# Reading a nanobody interface on phosphoserine phosphatase 1

The starting design is a 124-residue nanobody that rests its CDR1 and CDR3 loops on a patch of helix, strand and loop in its target, phosphoserine phosphatase 1.

Target: MTEKSARTTILLVRHGECRGNIEGLFRGRSDFSLNETGLRQAREVASELAPMRPEVVLTSPLQRAAQTAAATAEACGVDVKVEEGFNNISLGRWEGQPKKEIARDCPEEWRLWLESPELLRLEGAETLDSVMERSKAALDRAAREHEGGCFAVATHRAVIKPLLAGCIGIRAPYFWRLHMDTASYSVLYFNAVQGYSIYSLNRTGHLADFSTEWE

Starting binder: QVQLQESGGGLVQAGGSLRLSCTTSGFTSSNYVDSWFRQAPGEEREFVGEIDIKSGSTRYADSVKGRFTISRDNAKNTFYLQMNSLKTEDTAVYYCARGVVGVDLSRPESLWPWGQGTQVTVSS

The predicted pose of the binder on its target:
Amino acid sequence: MTEKSARTTILLVRHGECRGNIEGLFRGRSDFSLNETGLRQAREVASELAPMRPEVVLTSPLQRAAQTAAATAEACGVDVKVEEGFNNISLGRWEGQPKKEIARDCPEEWRLWLESPELLRLEGAETLDSVMERSKAALDRAAREHEGGCFAVATHRAVIKPLLAGCIGIRAPYFWRLHMDTASYSVLYFNAVQGYSIYSLNRTGHLADFSTEWE
Amino acid sequence: QVQLQESGGGLVQAGGSLRLSCTTSGFTSSNYVDSWFRQAPGEEREFVGEIDIKSGSTRYADSVKGRFTISRDNAKNTFYLQMNSLKTEDTAVYYCARGVVGVDLSRPESLWPWGQGTQVTVSS
Repeated sequence: MTEKSARTTILLVRHGECRGNIEGLFRGRSDFSLNETGLRQAREVASELAPMRPEVVLTSPLQRAAQTAAATAEACGVDVKVEEGFNNISLGRWEGQPKKEIARDCPEEWRLWLESPELLRLEGAETLDSVMERSKAALDRAAREHEGGCFAVATHRAVIKPLLAGCIGIRAPYFWRLHMDTASYSVLYFNAVQGYSIYSLNRTGHLADFSTEWE
Repeated sequence: QVQLQESGGGLVQAGGSLRLSCTTSGFTSSNYVDSWFRQAPGEEREFVGEIDIKSGSTRYADSVKGRFTISRDNAKNTFYLQMNSLKTEDTAVYYCARGVVGVDLSRPESLWPWGQGTQVTVSS
């Protein structure tokens, strides 16, 4: 006897462009807003997602994610809700710093960032495993709450990448093996029998332009 | 599409009172905070006060505490700024704006959408 299981559709959105993206800064919990390009990107992703009829848009508490989420929520006529589990990785003293200065001043930690960020340990910062755990717990709760429906999440590349790894069982290294451009979206399905599956990753066809980050 | 519209601005003598209104059209969620900001010529937009739509809780900038009161009429999708004991330094364009509960709303960049603004002029 096969039990019927409803399919849940999950739209993972990376926030639009902010100053920290174009100036090559580490961001973490630094609370950058969308720049002019990022605001346009938020409208472009909102238009792309509206036909999919998400029931709610969940967001990181950081301004760049919330602004991105609000555009989609308005276009769909649905609530936007902060979910703390989707907050960005805390990067401690790297937050707000130019990557080239970190590369100069902290060459061993910089090498780990480039080669094996899953092994990086910074004083006062989170690990990618910690981000995976809290974001997966938040996603599991939302998937149960919106079972059989559709919802969107606006968050960060350092959340989406470990979250995807947790959802489908990818072990390190994964961080530089996945790519998430500003204002891209990815589509996951969930059901109780198969768990999570990735339908598509890093969709950018709705965007006039976007930022690609290699470091 | 959600729109915010201010009304009720005007010229008033120092020591007087004025009530501003902000009417919301379109979707409204209990997960929003409705806020008043003001901008004097040549200055940045300054927080005045806010009301949490769900709880009705209010918060005010120190410069207006005890003189300004925010209230909401849910049946009309309207919230108000009652300004008493007005001073010449209260002269500004007043904006209403909306934010998401749980985001740091102290900066104007965190709020969206905004109204078009209404002028308040306090004469001596």

Numbering runs sequentially along each chain, not by an antibody scheme. In CDR1, F27, S29 and Y32 cover the target from G77 to V80. In CDR3, V100 meets target V80, V103 meets target P61, and E109, S110 and W112 line the target helix from Q63 to E74. All structures and outcomes here are computed predictions, untested by experiment.

## Round 1

Problem: Binder F27 lies against target G77 and V78, V100 touches target V80, and D104 sits near the like-charged target D31. What does F27Y+V100W+D104V do?

Solution: By the model, the variant is far less likely to bind than the start. It has no reliable placement to inspect. Tryptophan may be too bulky, but the three swaps cannot be separated.

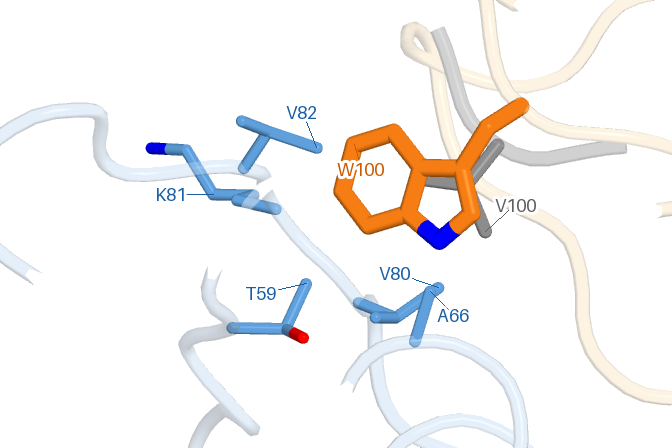
V100W overlaid on the earlier pose near target V80 and V82, with the old side chain gray, the new one orange and target residues blue. The close-ups each come from a single predicted structure, whose polar contacts are dashed; the discussion ignores those that don't recur across predictions.

## Round 2

Problem: Binder F27 covers target G77 and V78, G102 grazes target P61 and V82, and V103 leans on that proline. How does F27N+G102L+V103T fare?

Solution: Predicted binding becomes much less likely, and no clear pose emerges. Making two nonpolar contacts more polar could be costly, as could giving the glycine a side chain.

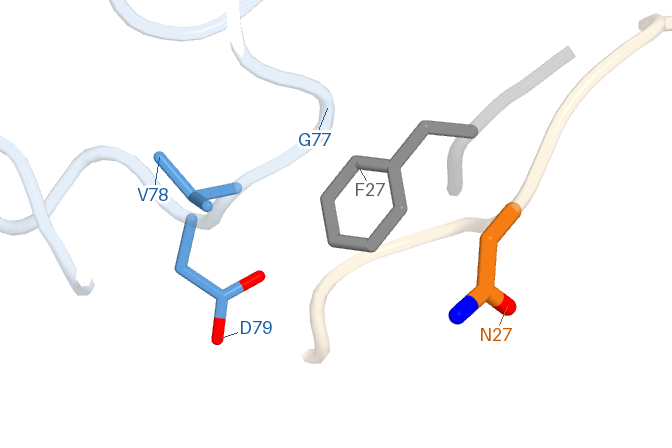
F27N, superimposed on the earlier pose beside target G77, V78 and D79.

## Round 3

Problem: Binder V100 makes a nonpolar contact with target V80. What happens with V100M alone?

Solution: The model finds this design far less likely to bind and cannot place it with confidence. Methionine is also nonpolar, so its long, unbranched shape may be the difficulty.

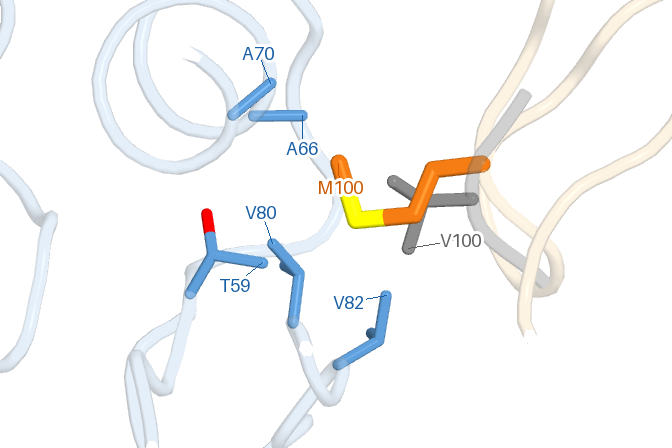
V100M with target T59, A66, A70, V80 and V82.

## Round 4

Problem: Binder S29 hydrogen-bonds to target D79, V101 brushes target V82, and R107 skims target D31 and Q63. What follows from S29F+V101K+R107N?

Solution: Binding is much less likely in the prediction, so the start remains the running best. No dependable pose results. Phenylalanine cannot make serine's side-chain hydrogen bond, which is one possible cause among three swaps.

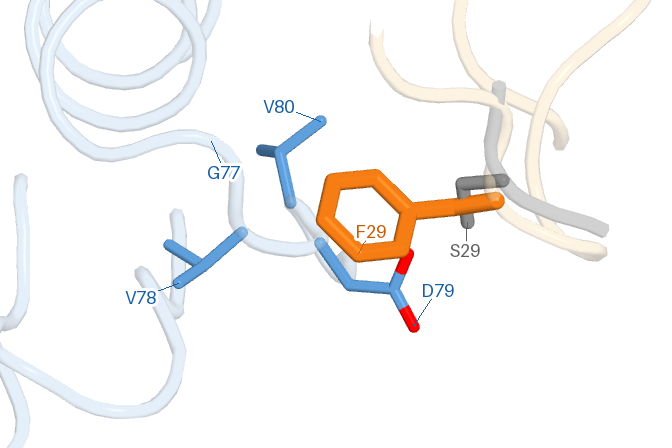
S29F laid over the earlier pose, alongside target G77 through V80.

## Round 5

Problem: Consider binder V100 again, resting on target V80. How does V100L compare?

Solution: This variant is more likely to bind, by the model, and becomes the running best. L100 packs against both V80 and V82 of the target, although binder S110 loses a hydrogen bond to target Q63. Leucine's extra carbon and branched tip seem to span the two valines in a way that suits them better than methionine does.

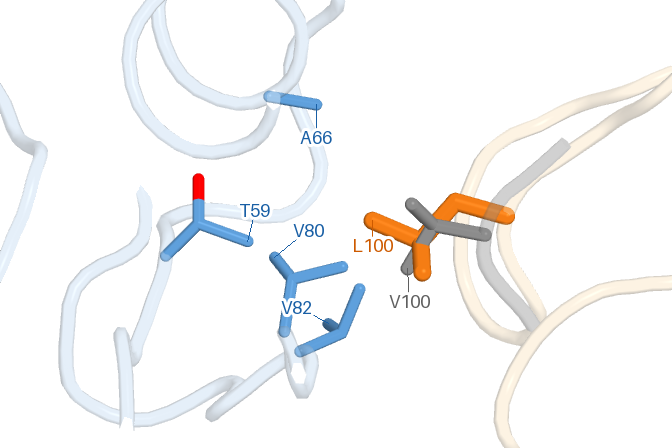
V100L among target T59, A66, V80 and V82.

## Round 6

Problem: Binder S110 shares a backbone hydrogen bond with target Q63. What would you expect of S110L?

Solution: The swap leaves the design far less likely to bind, according to the model. There is no trustworthy pose, but leucine may need more room than this close approach allows.

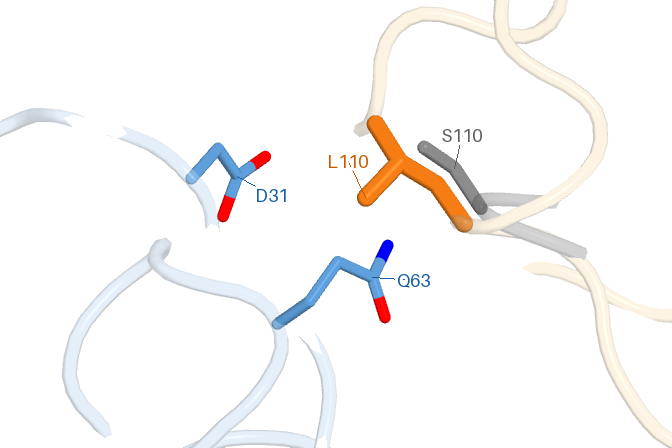
S110L set on the earlier pose near target D31 and Q63.

## Round 7

Problem: Binder T28, in CDR1, has no lasting contact with the target. Where does T28I lead?

Solution: The model rates binding more likely, and T28I joins V100L in the running best. I28 makes no steady contact either, so the contacts do not explain the gain.

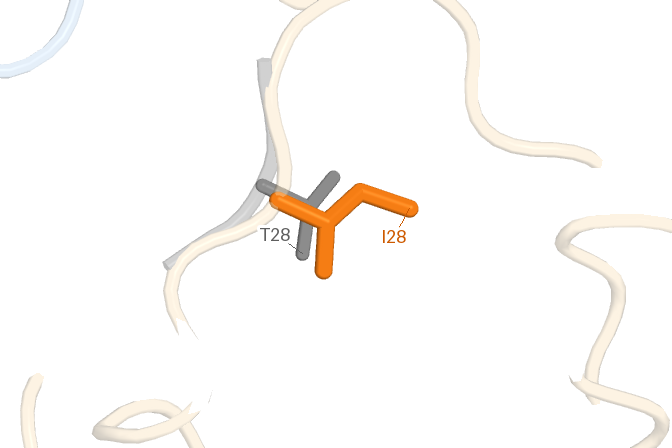
T28I, with no target residue near enough to draw.

## Round 8

Problem: Binder S30 has a backbone hydrogen bond with target D79, while G102 lightly touches target P61 and V82. What comes of S30G+G102K?

Solution: The pair makes predicted binding far less likely, with no settled placement. Glycine might loosen CDR1, or lysine might crowd CDR3 against the target.

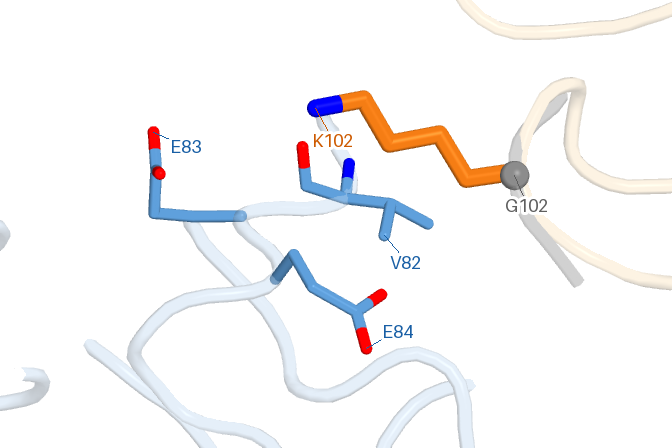
G102K overlaid on the earlier pose near target V82, E83 and E84.

## Round 9

Problem: Binder S110 sits against target Q63, linked by a backbone hydrogen bond. How does S110Y do?

Solution: By the model, it is much less likely to bind, and its pose is uncertain. Tyrosine keeps a hydroxyl yet fares like leucine, which suggests that size is the obstacle.

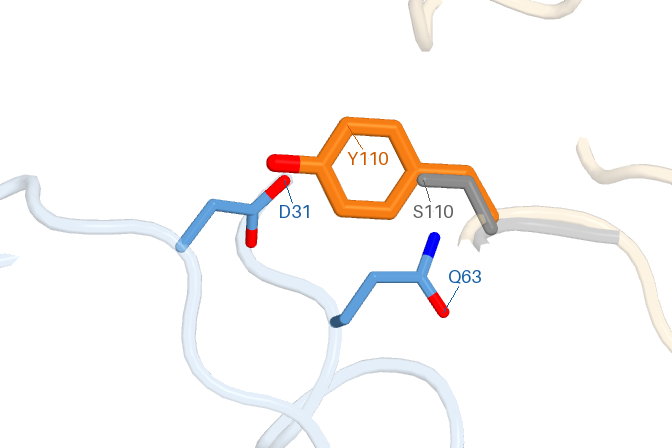
S110Y superimposed on the earlier pose with target D31 and Q63.

## Round 10

Problem: Binder L100 spans target V80 and V82, E109 grazes target S33 and Q63, and L111 has no regular partner. What does L100V+E109Y+L111Y bring?

Solution: The combination is predicted to be more likely to bind. The running best now differs from the start by T28I+E109Y+L111Y.

V100 only brushes the target valines, Y109 skims target D31 and S33, and Y111 has no steady contact. Elsewhere, binder S30 gains a hydrogen bond to target D79, and target E74 gains a hydrogen bond from binder Y32 and a salt bridge with binder R98. Binder S110 stops packing against target Q63. Since leucine beats valine in isolation, one or both tyrosines probably supply the benefit, perhaps by reseating the loops.

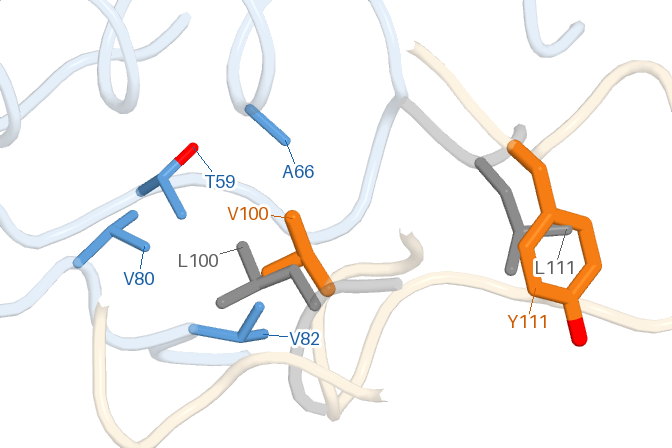
L100V+L111Y, shown with target T59, A66, V80 and V82.

## Round 11

Problem: Binder S29 hydrogen-bonds to target D79 and the backbone of target V80, and binder V103 rests on target P61. What about S29E+V103M?

Solution: Modelled binding is far less likely, and no convincing pose appears. Glutamate would put a negative charge beside target D79, a plausible penalty, though methionine may contribute.

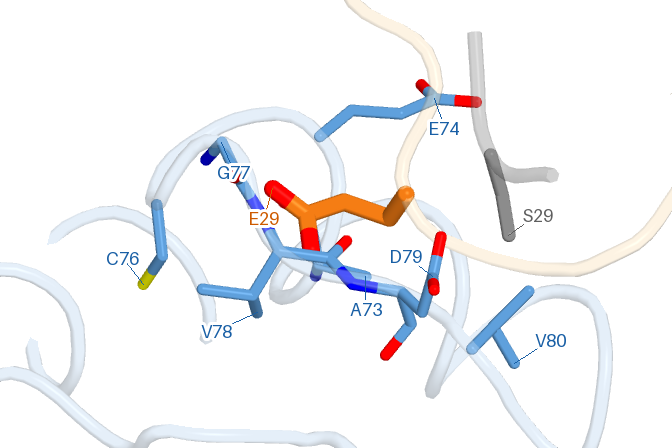
S29E placed on the earlier pose near target E74, D79 and V80.

## Round 12

Problem: In the running best, binder S110 now only grazes target D31 and Q63. How does S110L behave in this setting?

Solution: Again the model judges it much less likely to bind. L110 meets target L39 instead, and binder V100, V103 and R107 pick up packing with target V80, Q63 and D31, respectively. However, binder S29 loses its hydrogen bond to target V80, S30 loses one to target D79, and R98 loses its salt bridge. Accommodating leucine apparently shifts the binder at the expense of these polar contacts.

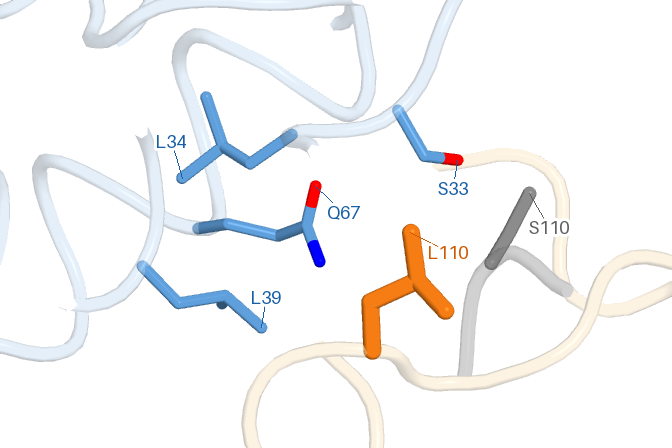
S110L near target S33, L34, L39 and Q67, with the old binder laid onto the new pose.

## Round 13

Problem: Binder V100 just reaches target V80 and V82, and Y109 just reaches target D31 and S33. What is the effect of V100L+Y109S?

Solution: Binding becomes more likely, by the model, and both swaps enter the running best. L100 packs against both target valines, while S109 has no consistent contact. Binder W112 gains a hydrogen bond to target Q63, whereas binder S30 and Y32 lose those gained in round 10. Round 5 points to leucine as a likely contributor, but serine's share is unknown.

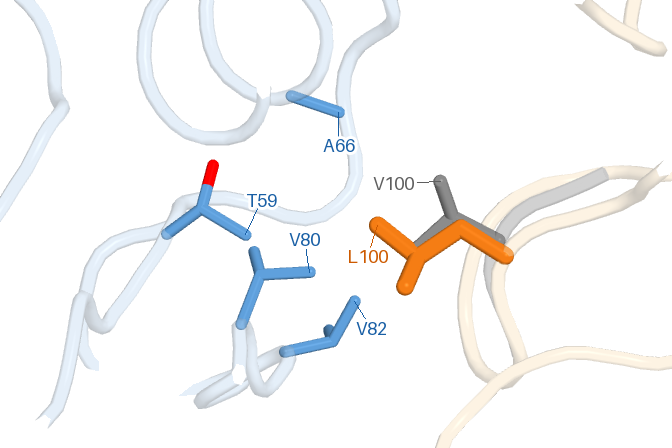
V100L beside target T59, A66, V80 and V82.

## Round 14

Problem: Binder V101 brushes target V82, and S110 has its backbone hydrogen bond with target Q63. How does V101K+S110V turn out?

Solution: The model makes it less likely to bind, so neither swap is kept. K101 still only brushes target V82. V110 keeps the backbone bond and presses on target Q63, and binder R107 gains a salt bridge with target D31, but binder W112 loses its bond to Q63. Valine may disturb the fit around that glutamine, although lysine could also be responsible.

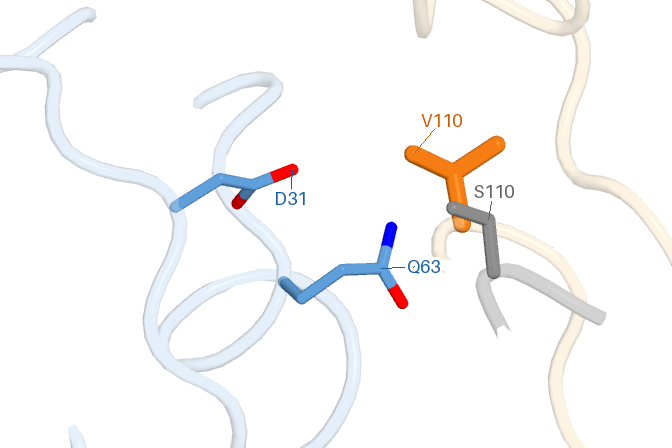
S110V with target D31 and Q63.

## Round 15

Problem: Binder S30 and S110 have backbone hydrogen bonds with target D79 and Q63, respectively, and V101 skims target V82. What does S30D+V101I+S110T do?

Solution: It is far less likely to bind in the prediction, and the running best stands. D30 loses steady contact, I101 remains marginal, and T110 touches target Q63 without the backbone bond. Binder S29 loses its packing against target D79 and its bond to target V80, and W112 loses its bond to target Q63. Repulsion between binder D30 and target D79 may combine with crowding at position 110.

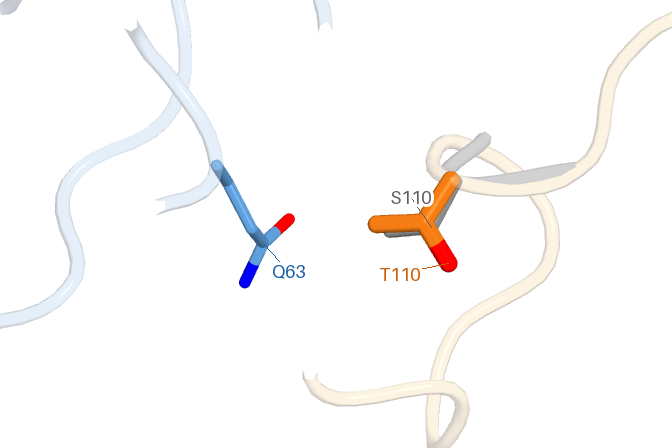
S110T beside target Q63, with the old binder laid onto the new pose.

## What this target wants

The best design overall comes from round 13 and carries T28I+V100L+E109S+L111Y. By the model, it is far more likely to bind than the start, and its interface is predicted with confidence.

Final binder: QVQLQESGGGLVQAGGSLRLSCTTSGFISSNYVDSWFRQAPGEEREFVGEIDIKSGSTRYADSVKGRFTISRDNAKNTFYLQMNSLKTEDTAVYYCARGLVGVDLSRPSSYWPWGQGTQVTVSS

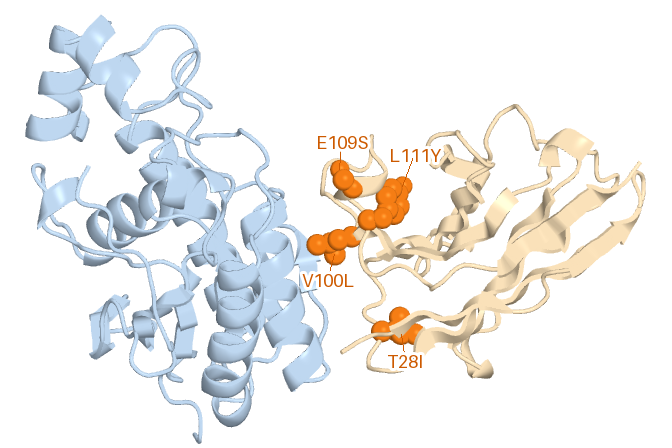
The final complex, with the target pale blue, the binder pale orange and side chains that differ from the start as orange spheres.

The predictions favor leucine at binder position 100, spanning target V80 and V82, and a small serine at 110, beside target Q63. Binder W112 hydrogen-bonds to that glutamine and lays its ring along target A66, Q67 and A70, while binder V103 covers target P61 and framework V2 touches target E74.

In CDR1, the favored design keeps aromatic F27 and Y32 against the target stretch from G77 to V80, with small, polar S29, S30 and N31 making hydrogen bonds to target D79 and V80. Away from the contacts, binder I28 helps on its own, while S109 and Y111 are supported only in combinations.

The clearest things to avoid, by these predictions, are methionine at binder position 100 and bulky residues at 110. Evidence from combined swaps also argues, less firmly, against acidic side chains at 29 or 30, near target D79, and against enlarging binder G102.